Nanobody design against a DUF5753 domain-containing protein

Target, from Actinomycetes and possibly a single domain of the protein: MGVDVVLVRVERKGTSPKRRHARQVAVVLDTQDRFARLCVSSSLPMLSRADPYGTLVLTRQETNQFVSEVEAESVRSEDPELKDLLGEVLGLARCCEAQEGSELRLEGD

Starting nanobody: QVQLQESGGGLVQPGGSLRLSCAASGSTFSKFIFGWYRQPPGKQREWVATILVSGETVYADSVKGRFAISRDNAKNTVYLQMNDLKPEDTAVYYCNASNVGDESWGQGTQVTVSS

The site comprised a helical face of the target, including D84, E88, G91 and C95, and neighbouring strands carrying R9 and V25 to V28. Both chains are numbered sequentially, without an antibody scheme, and every replacement is in the nanobody. All structures were computed, and every effect reported here rests on a model's assessment of the interface, not on measurement.

1. K31Y removed a CDR1 salt bridge to target D84, and T57G removed a CDR2 side chain that grazed target V25. Predicted affinity fell sharply relative to the starting design, which remained the running best. Y31 hardly reached D84, and binder E56 and V58 lost contacts with the target strands. Both the missing charge pair and a more flexible CDR2 may have contributed.

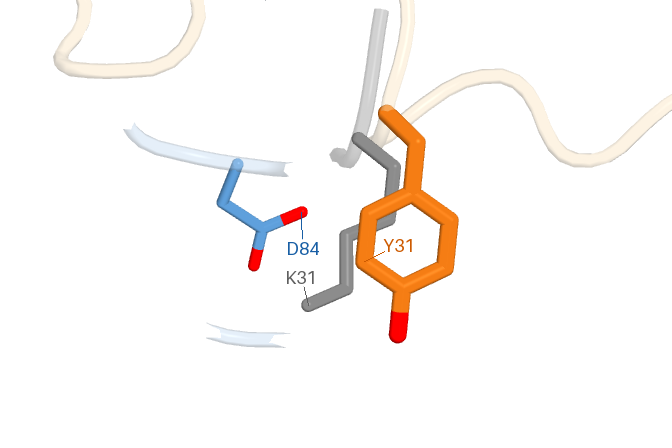
K31Y beside target D84, with the old side chain gray, the new one orange and target residues blue. These views use one predicted model apiece and draw its polar contacts as dashes; the text goes by what most predictions agree on, which may be fewer bonds.

2. I33H altered a CDR1 residue lying loosely over target G87, E88 and G91, while S54L altered one with a backbone hydrogen bond to E88. The pair was expected to hurt. H33 rested against G91, but L54 lost the bond, and binder D61 approached the like-charged target E11. A greasy leucine was probably a poor neighbour for the acidic E88.

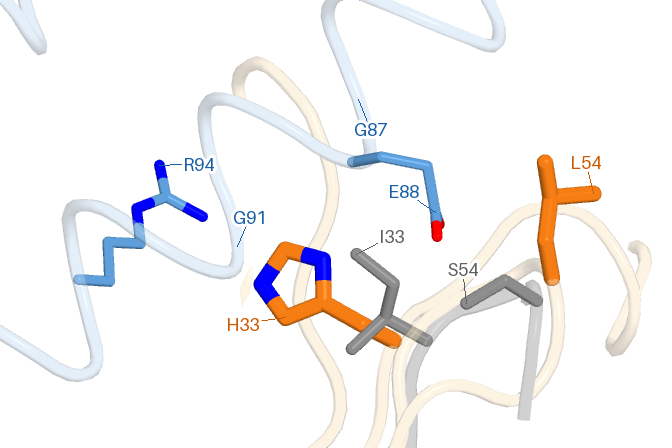
I33H and S54L with target G87, E88, G91 and R94.

3. V53L and Y59R changed CDR2 residues that made backbone hydrogen bonds to target E88 and R9, respectively. They were predicted to be tolerated, without gain, and were not kept. Both bonds survived, as backbone bonds can when side chains change, although binder S54 lost its own to E88.

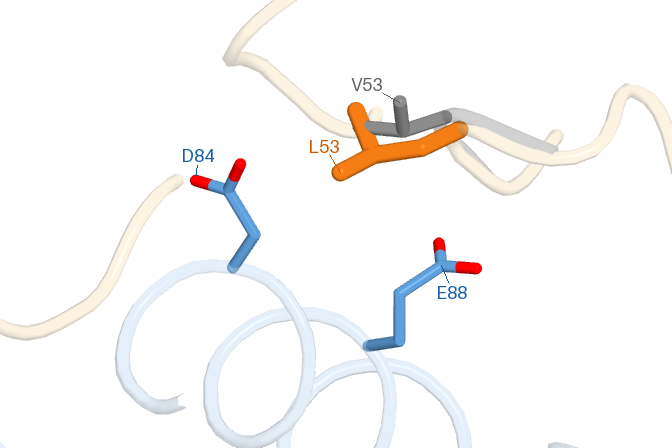
V53L with target D84 and E88.

4. I33M, S54D and Y59L replaced the light contact near target G87 and the residues bonded to target E88 and R9. By the model, this variant was far less likely to bind. It could not be placed reliably, so its contacts were unknown. Repulsion between D54 and E88 was one plausible cause.

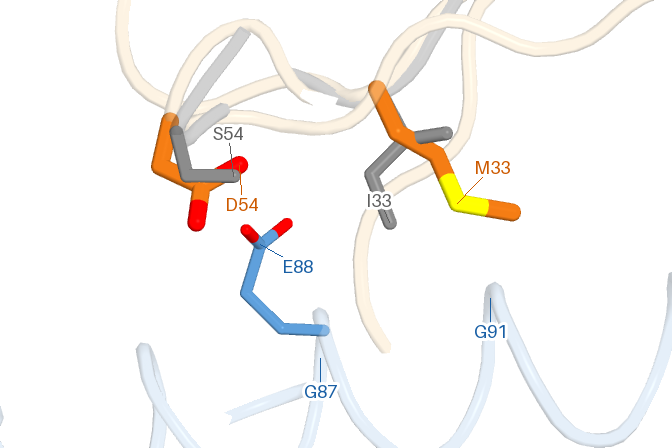
I33M and S54D laid onto the earlier pose, with target G87, E88 and G91.

5. L52A shortened a CDR2 leucine that brushed target V28, E88, G91 and L92, and T57D put an acid where threonine had skimmed target V25. The combination was predicted to be very damaging. No dependable arrangement of the complex emerged. Alanine may have left a hydrophobic patch uncovered, but the aspartate could also have been responsible.

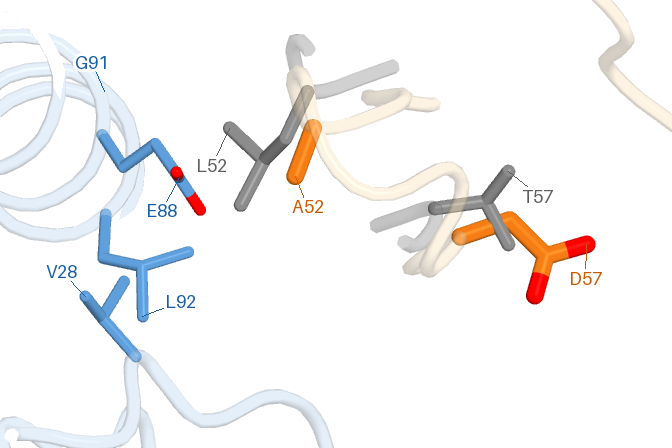
L52A and T57D with target V28, E88, G91 and L92.

6. T50I changed a CDR2 residue resting on target C95, L52Y enlarged the leucine near target G91, and S54D again placed an acid by target E88. Predicted affinity dropped steeply. The binding geometry was uncertain, leaving crowding against the helix and charge repulsion as possible explanations.

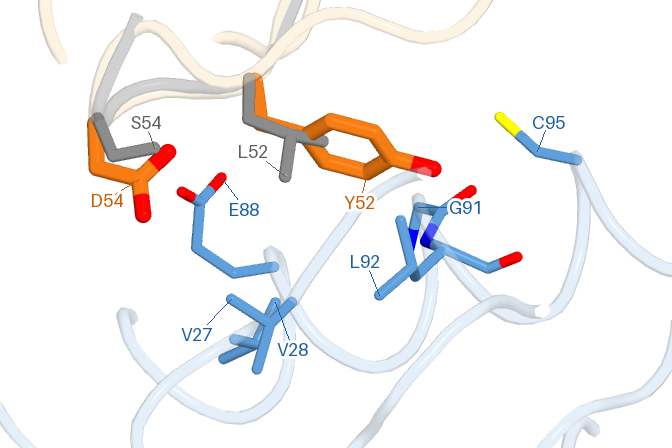
L52Y and S54D superposed on the earlier pose, with target V27, V28, E88, G91, L92 and C95.

7. V53K, E56K and V58M came together in CDR2. V53 had touched target E88, E56 had met target A26 and bonded to the V27 backbone, and V58 had touched target L7 and C95. The set was predicted to destabilize the complex severely. Yet K53 formed a salt bridge with target D84, K56 kept the V27 bond, and M58 reached target A26, L92 and C95. These contacts did not explain the loss.

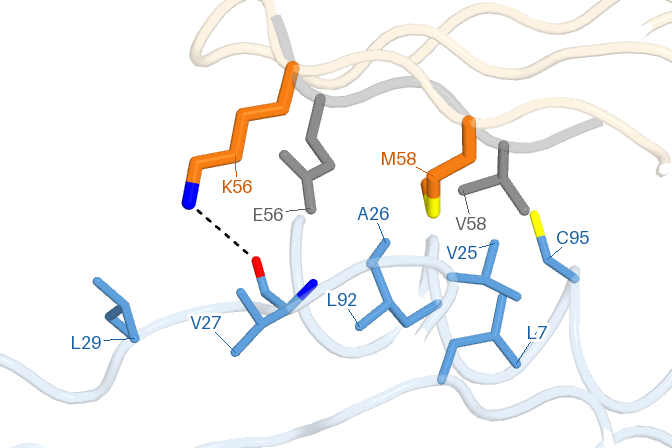
V58M and E56K with target L7, A26, V27, L92 and C95.

8. T50K and L52M put long, flexible side chains where the originals had met target C95 and grazed target G91 and L92. They were expected to hurt badly. The model settled on no trustworthy placement. Burying a lysine against a largely nonpolar surface may have been costly.

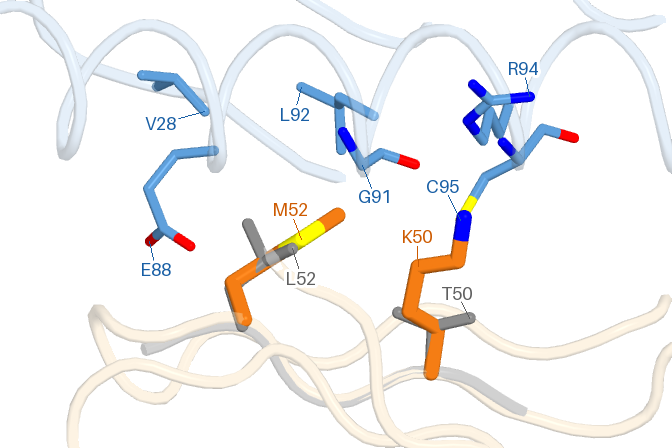
T50K and L52M overlaid on the earlier pose, with target V28, G91, L92 and C95.

9. I33N, S54K and E56Q changed the loose contact near target G87 and the residues bonded to target E88 and V27. Predicted affinity rose, and this became the running best. N33 hydrogen-bonded to the G87 backbone, which glycine leaves accessible. K54 kept the backbone bond and lay against E88, while Q56 preserved the strand contacts. Binder D61 gained a salt bridge to target R23, though binder V53 loosened from E88. The new bond and a better charge match probably helped, but no replacement was tested alone.

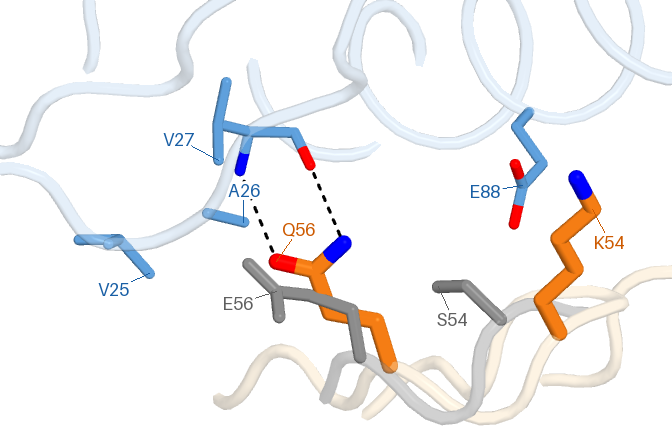
E56Q and S54K with target V25, A26, V27 and E88.

10. S98F and V100P were made in CDR3, where S98 had no lasting target contact and V100 touched target E71, S74 and L90. The pair was predicted to be advantageous and was carried forward. F98 covered target L90, G91 and R94, P100 added target G87 to the valine's contacts, and binder E103 formed a salt bridge with R94. The aromatic ring likely filled open space above the glycine, and proline may have stiffened the loop.

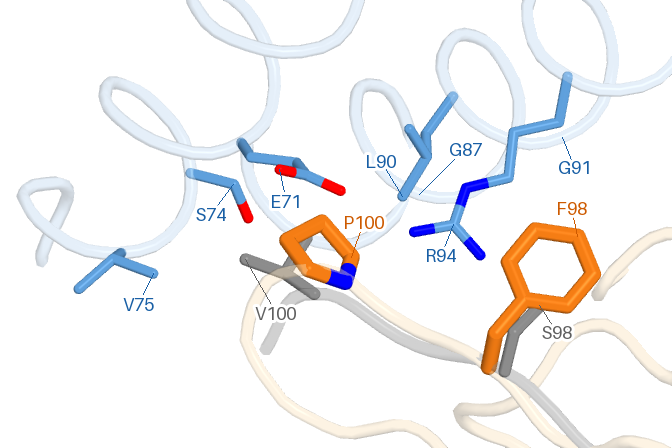
V100P and S98F with target E71, S74, G87, L90, G91 and R94.

11. L52E replaced a leucine now seated against target E88, G91 and L92, and Q56T shortened the residue bonded to target V27. The model made binding much less likely than for the running best. E52 sat close to E88, and both T56 and binder K54 lost their hydrogen bonds. Like charges probably repelled, while threonine seemed too short to reach the strand.

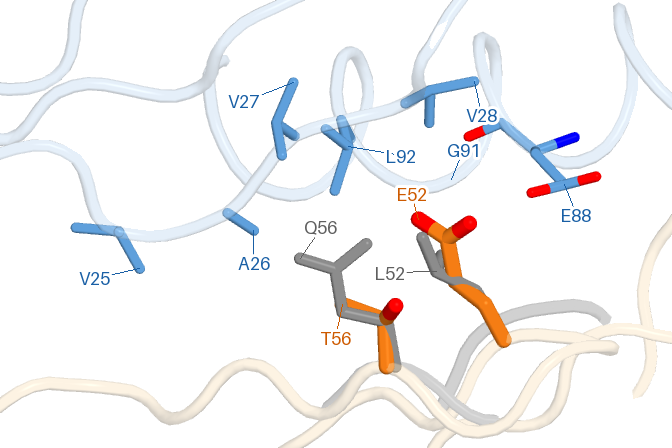
L52E and Q56T with target A26, V27, E88, G91 and L92.

12. V53A trimmed a residue that now only grazed target E88, and G101V enlarged a CDR3 residue at the edge of target V75. They were predicted to stabilize the complex, giving a new running best. A53 regained the backbone bond to E88, binder K64 moved away from the like-charged target R23, and V101 remained peripheral. The smaller alanine may have let CDR2 settle closer, although an effect of V101 could not be excluded.

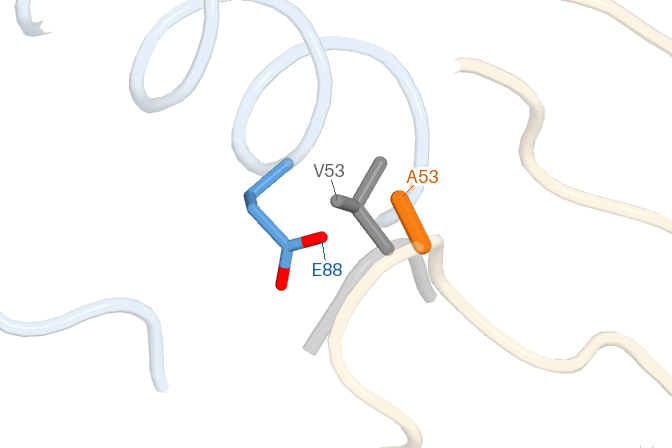
V53A beside target E88.

13. L52Y enlarged the residue against target E88, G91 and L92, while V58A shrank one against target C95. Predicted affinity fell a long way. The complex had no reliable geometry. Tyrosine may have been too large for the leucine's place, or alanine too small to cover C95.

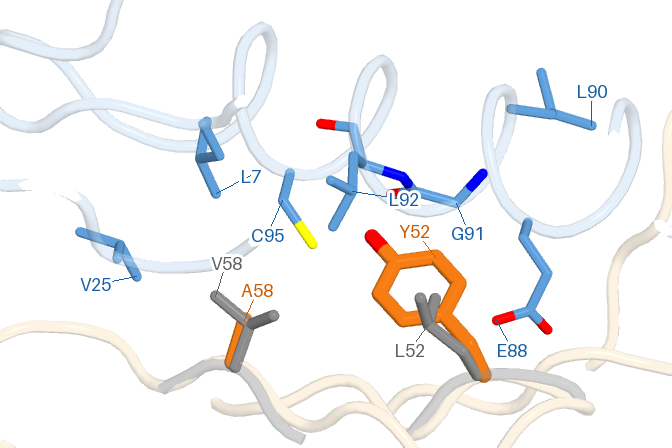
L52Y and V58A placed on the earlier pose, with target L7, E88, G91, L92 and C95.

14. N33E, K54H and P100N replaced the asparagine bonded to target G87, the lysine against target E88 and the proline by target L90. The trio was predicted to be highly damaging. E33 lost the bond and lay near E88, and binder F98 left target G91. H54 hydrogen-bonded to E88 and N100 to target S74, but these bonds apparently could not offset the repulsion and lost nonpolar contact.

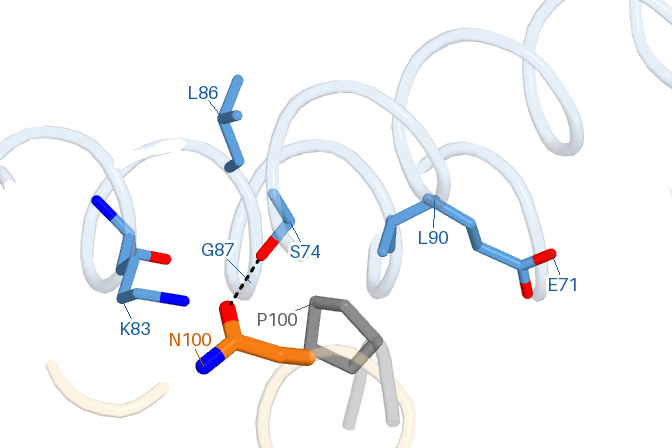
P100N with target E71, S74, K83, G87 and L90.

15. N33Y and K54R enlarged the residues hydrogen-bonded to target G87 and E88. This variant was far less likely to bind, by the model. Y33 leaned on target G91 and R54 on E88, but both bonds were gone. Arginine preserved the charge, so fit and hydrogen bonding probably mattered as well.

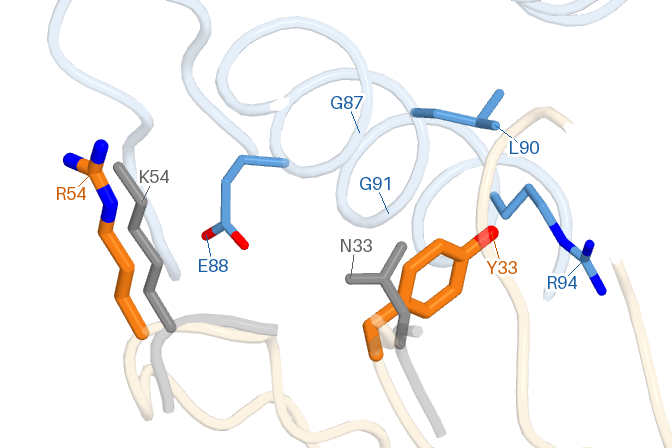
N33Y and K54R with target G87, E88, L90, G91 and R94.

16. L52M changed the leucine against target E88, G91 and L92, and N99G removed a CDR3 side chain that brushed target L90. The pair was expected to hurt. M52 kept G91 and L92 but left E88, to which binder A53 and K54 lost their backbone bonds. Leucine's branched shape may have held CDR2 in position, or glycine may have loosened CDR3.

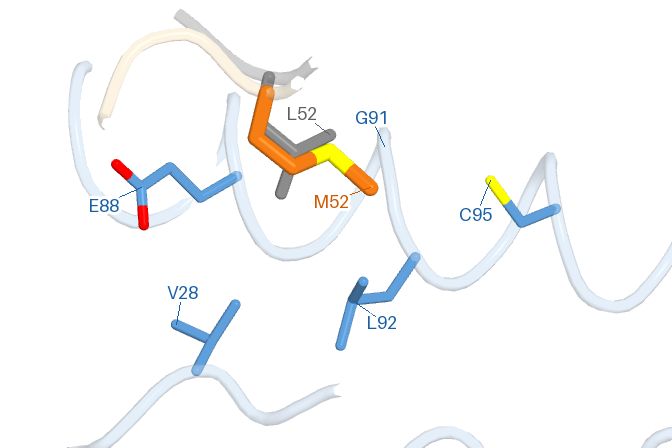
L52M with target V28, E88, G91, L92 and C95.

17. T50W and V58Y put large aromatics at two positions touching target C95. They were predicted to destabilize the complex greatly. The model could not position the nanobody with confidence, perhaps because the rings lacked room.

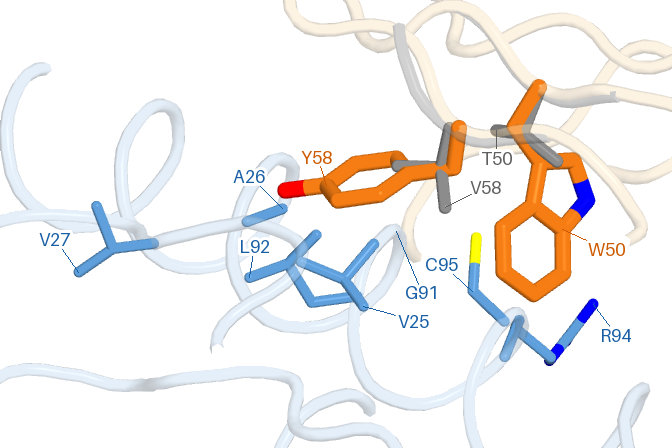
V58Y and T50W mapped onto the earlier pose, with target V25, A26, V27, L92, R94 and C95.

The best design came from step 12 and carried I33N, V53A, S54K, E56Q, S98F, V100P and G101V. Its interface was modelled with confidence, and it was predicted to be far more likely to bind than the starting nanobody.

Final nanobody: QVQLQESGGGLVQPGGSLRLSCAASGSTFSKFNFGWYRQPPGKQREWVATILAKGQTVYADSVKGRFAISRDNAKNTVYLQMNDLKPEDTAVYYCNAFNPVDESWGQGTQVTVSS

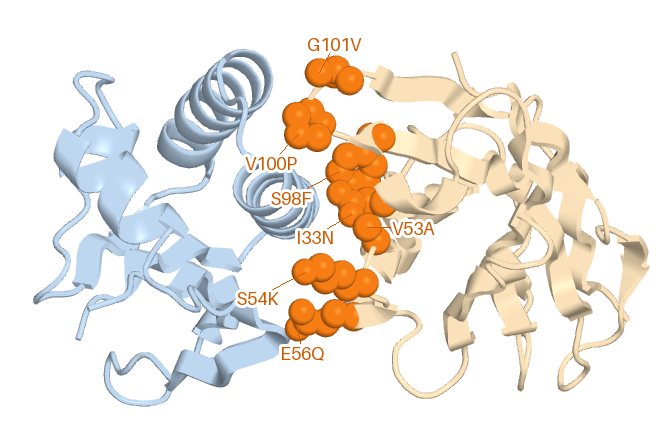
The final complex, with the target pale blue, the nanobody pale orange and side chains differing from the start as orange spheres.

The predictions favored nonpolar cover for the target helix from L90 to C95: an aromatic at binder position 98, proline at 100, leucine at 52, and compact T50 and V58, with framework W47 alongside. Around target D84, G87 and E88, they favored lysines at binder 31 and 54, a small hydrogen-bonding side chain at 33 and alanine at 53. Binder Q56 supplied the reach to bond with target V27, while binder D61 and E103 paired with target R9 and R94.

They disfavored acids at binder 33, 52 and 54, near target E88, as well as larger side chains at 50 and 58 and changes to L52 or T57. Because replacements always came in groups, each of these preferences remained an inference.